The surface this binder covers is mostly strand and loop: a tryptophan, alanines and a threonine, with a phenylalanine and a glutamate further along and an aspartate at one edge. Beside them, short helical stretches offer glycine, threonine, proline and leucine. The target is a catechol 2,3-dioxygenase-like lactoylglutathione lyase family enzyme, and the binder is a minibinder of three helices. Every structure here is modelled, and every verdict on binding is a forecast computed from models, not a measurement.

Target sequence: MEFASVRIITADVARLVAFYERVLGVRAAWATAQFAELTAAGGTLAIAGEGTVPLFAPGSARPADNRSVIIEFLVDDVDRAHRDLAGVAADVVTEPTTMPWGNRSLLFRDPDGNLLNLFTPVTPEAVERFARRPRAQPLTREPSAAAEAAPAHRG

Starting binder sequence: MSEEERRERARLEARRRRIIALEQRLYRRIRELEEAGDPAYDEEIKRLRRALDRAQSALIEVYRRLGDPDSAEIIFMLKGLRENVREQLRRMQ

Modelled complex:
Amino acid sequence: MEFASVRIITADVARLVAFYERVLGVRAAWATAQFAELTAAGGTLAIAGEGTVPLFAPGSARPADNRSVIIEFLVDDVDRAHRDLAGVAADVVTEPTTMPWGNRSLLFRDPDGNLLNLFTPVTPEAVERFARRPRAQPLTREPSAAAEAAPAHRG
Amino acid sequence: MSEEERRERARLEARRRRIIALEQRLYRRIRELEEAGDPAYDEEIKRLRRALDRAQSALIEVYRRLGDPDSAEIIFMLKGLRENVREQLRRMQ
Repeated sequence: MEFASVRIITADVARLVAFYERVLGVRAAWATAQFAELTAAGGTLAIAGEGTVPLFAPGSARPADNRSVIIEFLVDDVDRAHRDLAGVAADVVTEPTTMPWGNRSLLFRDPDGNLLNLFTPVTPEAVERFARRPRAQPLTREPSAAAEAAPAHRG
Repeated sequence: MSEEERRERARLEARRRRIIALEQRLYRRIRELEEAGDPAYDEEIKRLRRALDRAQSALIEVYRRLGDPDSAEIIFMLKGLRENVREQLRRMQ
């Protein structure tokens, strides 16, 4: 079993894709105007129109109804990401903050209200803990140096 | 793959991208007019939906020629869902 992707159902595919293209710094791969994928190291974010929902389970998902899932991205430098995204990430929930578990985090909402966490380990303990992850995952560089996944399970 | 096959594939990929861009413009325009909520736009919305159907039919054909019948089938099914909704609305009027 492999983790493949998360899919967001949205009422406005082009708008939401444009937001994530800016946040991730990548171009989406479009299969149709109602389905696109953004691929980063370690996974794929899929964005699909609400008109696709009846193809797999009518009524099973709705746009802008996520109240529990946080979408997390490892970045090189959370403070720089905050500055670079000032014109994009208008709905900031938590400005860059070093959390008790040693990750620096920026939390903000996408246009559909989904909560995002851009983070990196910054304390010596968090950096070392992150470095012990399986080799298939990106390694944490020293606090100013690399994009690395914080243990999402602690966030 | 021969050079000619590679060139044909490149042409099909370019056409695929252009059709998707047209789809995006059509969905955006339809959304704008529907959100305005003015019955004066009903005929223009119908015209745009017919254009969307034609664009998606062309996209289905491009995917079949590219050897991606699964993408073609998904788009075919999306078209069918919209036609069923339009038919239901016509019966209610």

Each problem changes the incumbent, the best design so far. At first, that is the starting binder.

Problem. Glutamate 23 to methionine and glutamine 24 to phenylalanine, both on the binder's helix 1, are made together. Classify the candidate's predicted effect as affinity-enhancing, affinity-reducing or neutral.

Solution. Affinity-reducing, by a large predicted margin; the incumbent stays. In the incumbent, Glu23 hydrogen-bonds to the target's Thr32 and to the backbone of Ala33, while Gln24 lies against Trp30 and Ala33. The candidate has no reliably modelled placement, so its new contacts cannot be read. Losing Glu23's polar, charged group probably costs something, but the pair cannot be separated.

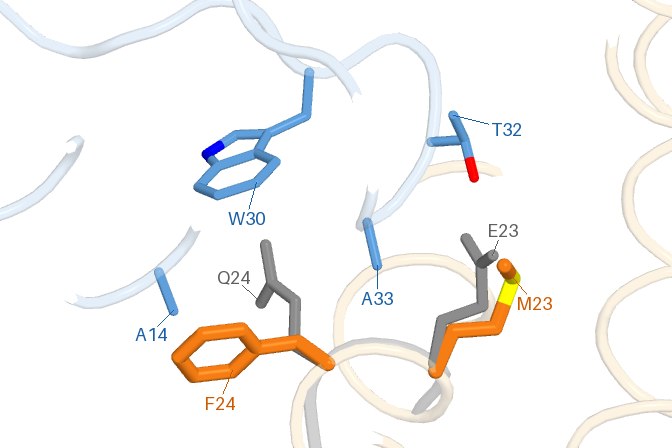
Glutamine 24 to phenylalanine and glutamate 23 to methionine, laid onto the earlier design's pose, with the old side chains gray, the new ones orange and the target's Ala14, Trp30, Thr32 and Ala33 blue. In every panel, a dashed line is a polar contact in that particular model; a bond that most other predictions lack is treated as absent in the text.

Problem. Methionine 77 sits on the binder's helix 3. If we introduced methionine 77 to phenylalanine, should we expect the binder to improve?

Solution. No, a decline is expected, and the incumbent stays. Met77 rests against the target's Leu55, and so does Phe77. Both side chains are hydrophobic, and the listed contacts do not explain the predicted loss.

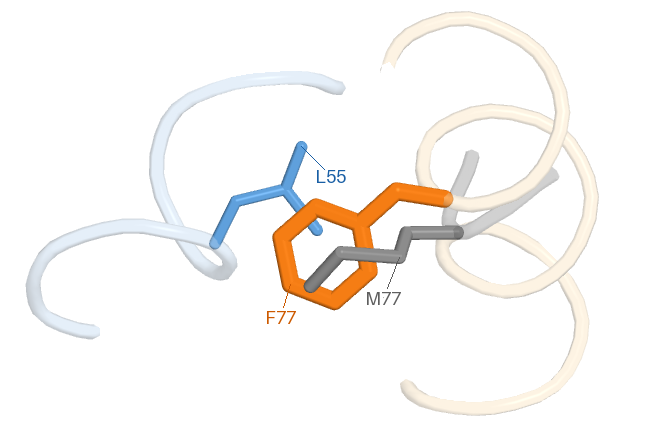
Methionine 77 to phenylalanine beside the target's Leu55.

Problem. Two helix 1 residues change: glutamine 24 to isoleucine and arginine 28 to serine. Does the pair weaken predicted binding?

Solution. No, binding is predicted to strengthen, and this candidate becomes the incumbent, carrying both changes forward. Ile24 keeps Gln24's contacts with the target's Trp30 and Ala33. A hydrophobic side chain plausibly suits those neighbours better than a polar one. Position 28 has no steady target contact before or after, yet its share remains untested. Elsewhere, Glu23 loses its hydrogen bond to Thr32, so the gain does not come from a longer list of contacts.

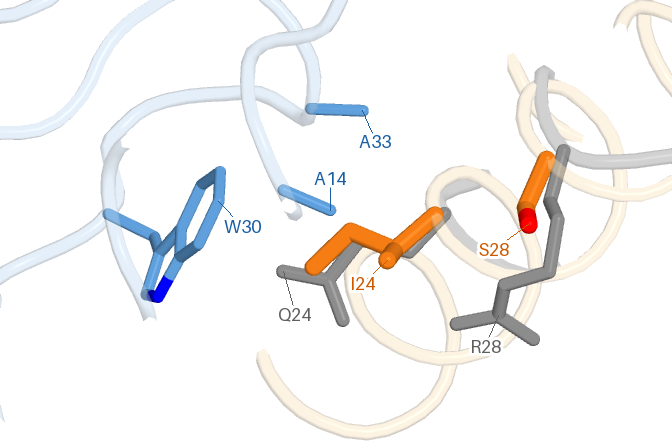
Glutamine 24 to isoleucine and arginine 28 to serine, with the target's Ala14, Trp30 and Ala33.

Problem. Asparagine 84 lies on helix 3 of the binder. Is predicted binding worse or better with asparagine 84 to glutamine?

Solution. Neither; it is predicted to be about the same, and the incumbent stays. Neither Asn84 nor Gln84 makes a steady contact with the target in this pose. The longer side chain therefore has no visible partner here, which fits the flat result.

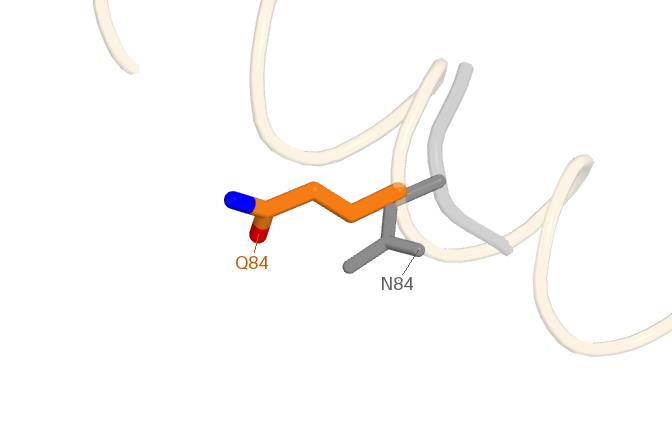
Asparagine 84 to glutamine, with no target residue close enough to be drawn.

Problem. On helix 1, glutamate 23 to glutamine is combined with arginine 31 to glutamate. Say whether the pair hurts or helps predicted binding.

Solution. It hurts, with a large predicted decline; the incumbent stays. Glu23 hydrogen-bonds to the backbone of the target's Ala33 and packs against that residue. Arg31 hydrogen-bonds to the backbone of Ala11 and forms a salt bridge with Asp12. The model gives the candidate no dependable position on the target. Glu31 would bring a negative charge towards the negative Asp12, a likely source of repulsion, though the change at 23 may also contribute.

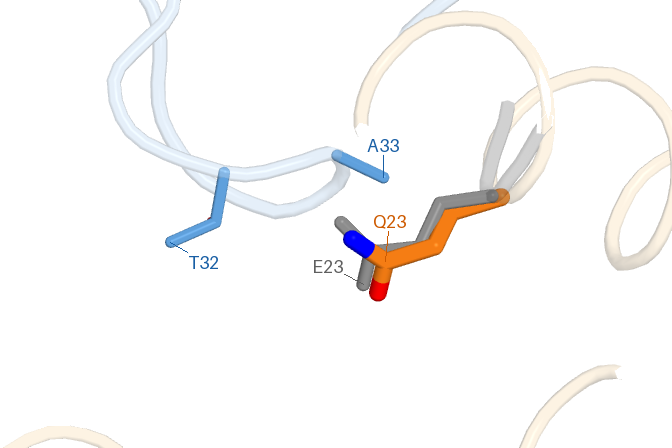
Glutamate 23 to glutamine, laid onto the earlier design's pose, with the target's Thr32 and Ala33.

Problem. Isoleucine 75 is on helix 3. Classify isoleucine 75 to serine as predicted to be affinity-enhancing, affinity-reducing or neutral.

Solution. Affinity-reducing, according to the prediction, so the incumbent stays. Ile75 packs against the target's Thr32; Ser75 only grazes it. Glu23 also loses its packing against Ala33. The likely reason is that serine is too small and polar to replace isoleucine's hydrophobic contact.

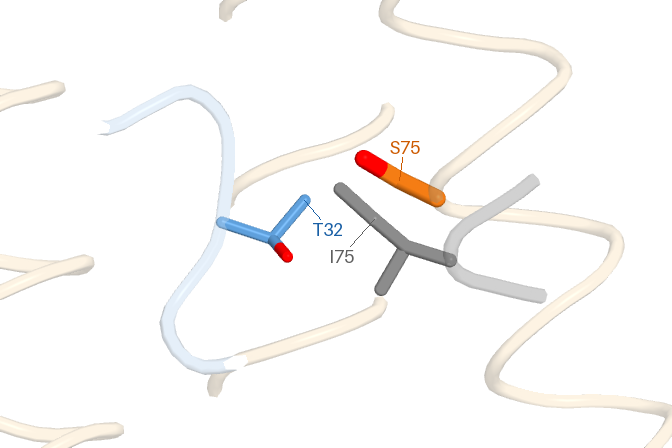
Isoleucine 75 to serine beside the target's Thr32.

Problem. Helix 1 takes two changes that keep the general character of each side chain: arginine 16 to lysine and isoleucine 20 to methionine. If we introduced both, should we expect the binder to improve?

Solution. No, a large decline is expected, and the incumbent stays. Arg16 hydrogen-bonds to the backbone of the target's Trp30, and Ile20 packs against Trp30, Ala31 and Thr32. No trustworthy arrangement emerges for the candidate, so the fate of those contacts is unknown. Positive charge is kept at 16 and hydrophobicity at 20, so those broad properties alone do not account for the result. Nor can the loss be assigned to one position.

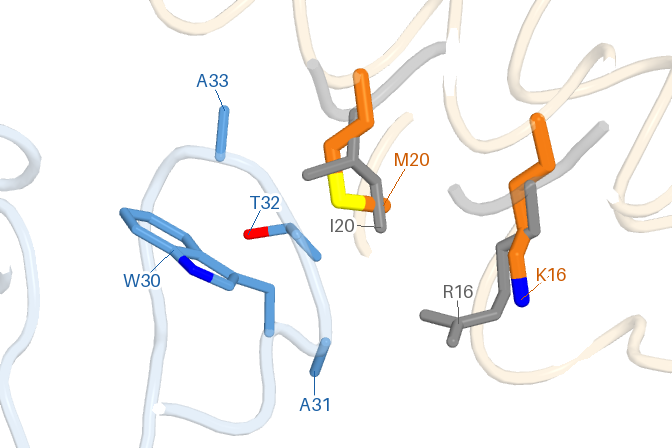
Isoleucine 20 to methionine and arginine 16 to lysine, with the target's Trp30, Ala31, Thr32 and Ala33.

Problem. Four changes arrive together: glutamate 23 to tryptophan, tyrosine 27 to phenylalanine and arginine 31 to tyrosine on helix 1, and leucine 59 to histidine on helix 2. Does the set weaken predicted binding?

Solution. Yes, by a large margin in the prediction, and the incumbent stays. Before the changes, Glu23 hydrogen-bonds to the backbone of the target's Ala33, Tyr27 packs on Ala33 and Gln34, Arg31 pairs with Asp12, and Leu59 lightly touches Ala31 and Thr32. Afterwards the modelled placement is too uncertain to interpret. The set removes the charges at 23 and 31, which may matter, but no single change can be blamed.

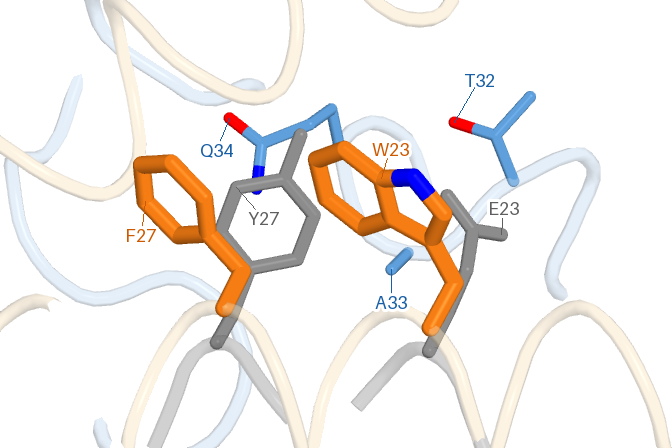
Glutamate 23 to tryptophan and tyrosine 27 to phenylalanine, laid onto the earlier design's pose, with the target's Thr32, Ala33 and Gln34.

Problem. Isoleucine 74 is on helix 3. Is predicted binding worse or better with isoleucine 74 to phenylalanine?

Solution. Better, by prediction; the candidate becomes the incumbent, and Phe74 is carried forward. Ile74 only brushes the target's Leu55, whereas Phe74 packs against Thr32, Phe35, Leu55 and His153. The larger hydrophobic side chain probably helps by covering more of the surface. Glu23 also regains its hydrogen bond to Thr32, and Tyr63 now packs on Ala31.

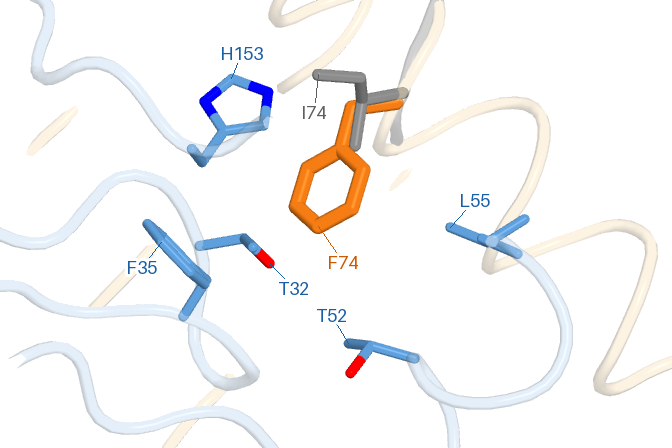
Isoleucine 74 to phenylalanine, with the old binder laid onto the new pose and the target's Thr32, Phe35, Thr52, Leu55 and His153.

Problem. Helix 3 receives four changes: aspartate 70 to arginine, glutamate 73 to glutamine, asparagine 84 to glutamine and valine 85 to threonine. Say whether the set hurts or helps predicted binding.

Solution. It helps, according to the prediction, and all four changes enter the incumbent. Asp70 scarcely meets the target's His153; Arg70 forms a salt bridge with Glu37, a sensible match of opposite charges. Gln73 lightly touches Arg7, while position 85 stays without steady contact. The binder also shifts, and Gln84 now packs on Gly51 and hydrogen-bonds to its backbone, contacts absent when this same change was tried alone. Glu23 again gives up its contacts with Thr32. The gain belongs to the set, not demonstrably to any one member.

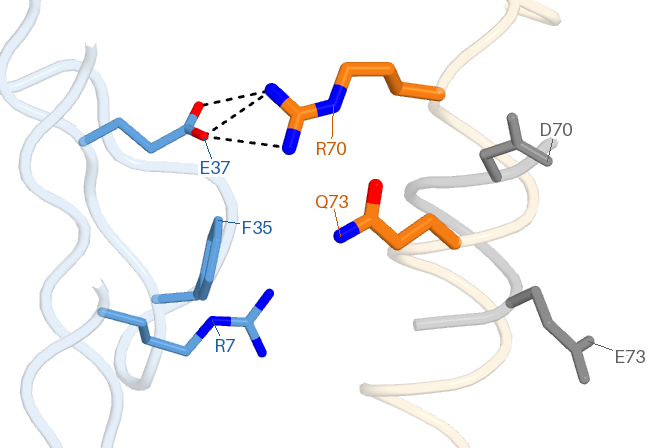
Aspartate 70 to arginine and glutamate 73 to glutamine, with the old binder laid onto the new pose and the target's Arg7, Phe35 and Glu37.

Problem. Glutamine 73 is on helix 3. Classify glutamine 73 to histidine as predicted to be affinity-enhancing, affinity-reducing or neutral.

Solution. Neutral, as predicted; the incumbent stays. Gln73 has only a faint contact with the target's Arg7, and His73 has no steady one. So little is lost that a flat result is unsurprising. Glu23 gains packing against Ala33, without a clear predicted benefit.

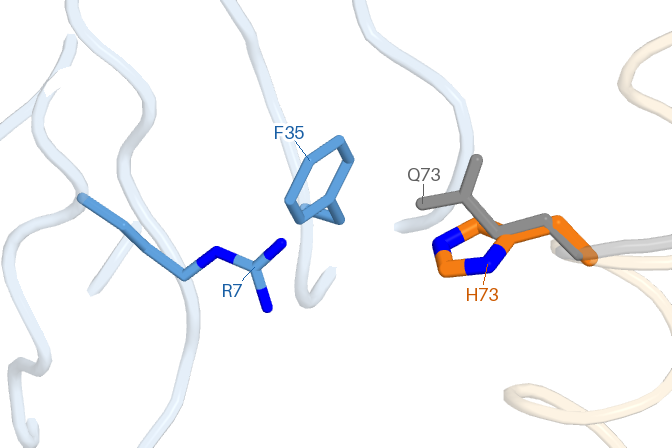
Glutamine 73 to histidine, with the target's Arg7 and Phe35.

Problem. Two tyrosines are replaced: tyrosine 27 to arginine on helix 1 and tyrosine 63 to glutamate on helix 2. If we introduced both, should we expect the binder to improve?

Solution. No, a decline is expected, and the incumbent stays. Tyr27 packs on the target's Ala33 and Gln34; Arg27 keeps only Gln34. Tyr63 packs on Ala31 and hydrogen-bonds to its backbone, while Glu63 merely grazes it. Swapping aromatic surface for charge probably suits these alanines poorly. Arg16 gains a hydrogen bond to the backbone of Ala31, but Glu23 loses its bond to the backbone of Ala33. The two changes remain unseparated.

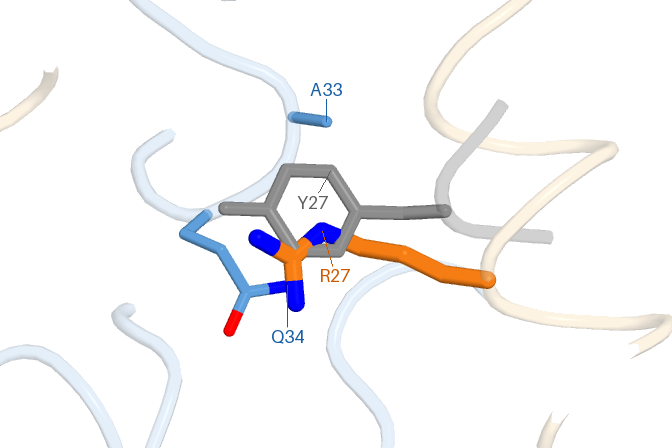
Tyrosine 27 to arginine, with the target's Ala33 and Gln34.

Problem. Position 74 on helix 3 is revisited with phenylalanine 74 to methionine. Does it weaken predicted binding?

Solution. No, predicted binding looks essentially unaffected, and the incumbent stays. In the current pose Phe74 packs on the target's Ala31 and Phe35; Met74 keeps Ala31 but not Phe35. Methionine is also a sizeable hydrophobic side chain, which may be why it serves about as well. An aromatic ring does not appear essential here.

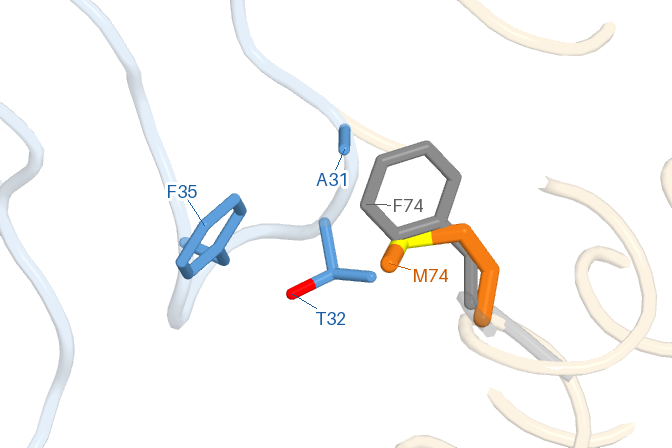
Phenylalanine 74 to methionine, with the target's Ala31, Thr32 and Phe35.

Problem. Arginine 31 is on helix 1. Is predicted binding worse or better with arginine 31 to histidine?

Solution. Neither; the prediction is about the same, and the incumbent stays. Arg31 hydrogen-bonds to the backbone of the target's Ala11, packs on Ala11 and Asp12, and forms a salt bridge with Asp12. His31 has no steady target contact. The lost contacts would suggest a penalty, so they do not explain the neutral forecast.

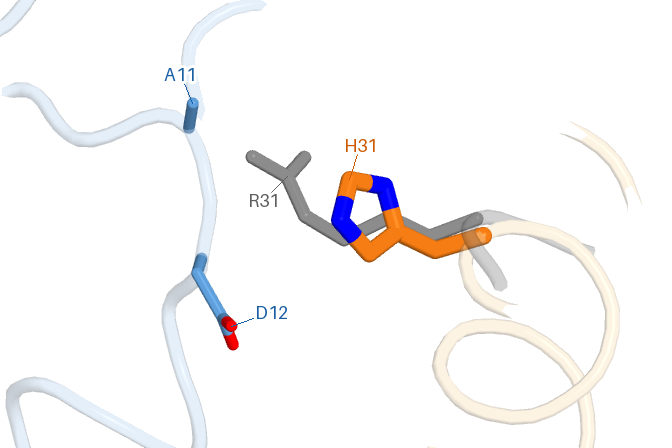
Arginine 31 to histidine, with the target's Ala11 and Asp12.

Problem. Four changes are combined: arginine 16 to leucine on helix 1, with arginine 70 to glutamine, methionine 77 to glutamine and leucine 81 to valine on helix 3. Say whether the set hurts or helps predicted binding.

Solution. It hurts, by prediction, and the incumbent stays. Arg16 loses its hydrogen bond to the backbone of the target's Trp30, and Arg70 its salt bridge with Glu37. Position 77 trades Phe35 and Thr52 for Leu55, while position 81 trades Gln34 and Gly51 for Pro54 and Leu55. The pose shifts, and Gln84 drops its bond to the backbone of Gly51. Glu23 regains contacts with Thr32 and Ala33. Losing two positive charges may contribute, but the set does not isolate a cause.

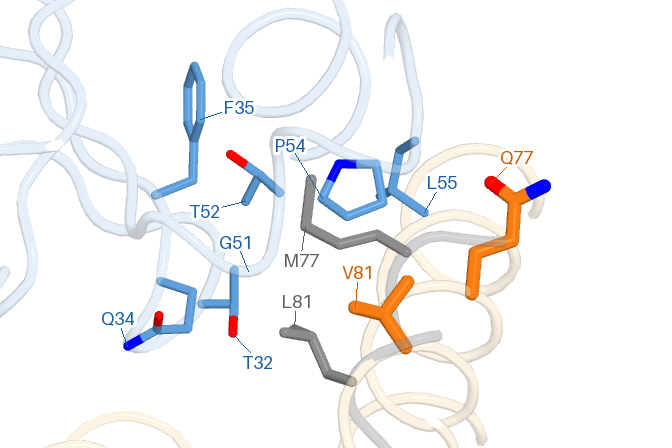
Leucine 81 to valine and methionine 77 to glutamine, with the target's Thr32, Gln34, Phe35, Gly51, Thr52, Pro54 and Leu55.

The overall best is therefore the incumbent from the aspartate 70 to arginine set, which also carries Ile24, Ser28 and Phe74. It is predicted to bind far better than the starting binder, with a confidently modelled interface.

Final binder sequence: MSEEERRERARLEARRRRIIALEIRLYSRIRELEEAGDPAYDEEIKRLRRALDRAQSALIEVYRRLGDPRSAQFIFMLKGLREQTREQLRRMQ

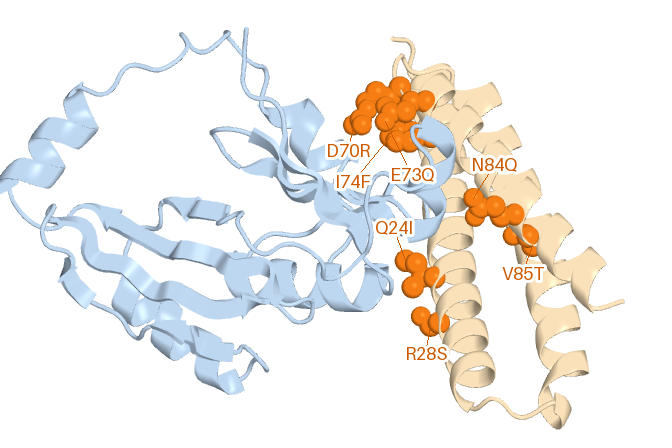
The whole final complex, with the target pale blue, the binder pale orange and the side chains that differ from the start shown as orange spheres.

What does this target want from a binder? The predictions favor a hydrophobic core facing Trp30, Ala31 and Thr32: isoleucine at 20 and 24, and a sizeable hydrophobic side chain at 74, where phenylalanine and methionine fare alike. Isoleucine suits 75 better than serine, and methionine suits 77 better than phenylalanine. Tyrosines at 27 and 63 are worth keeping, though their replacements were tested only in company.

Around that core, the models favor polar groups with definite partners: Glu23 at the backbone of Ala33, Arg16 at the backbone of Trp30, Arg70 opposite Glu37 and Gln84 at Gly51. Support for each is tentative, because the telling changes came in groups, and Gln84 alone did nothing in the earlier pose. Position 31 tolerates histidine, but glutamate facing Asp12 is a sensible thing to avoid. Position 73 looks permissive between glutamine and histidine. Above all, the predictions favor keeping hydrophobic contacts untrimmed and like charges apart, and they caution against assuming that a similar side chain, or a longer list of contacts, will raise predicted affinity.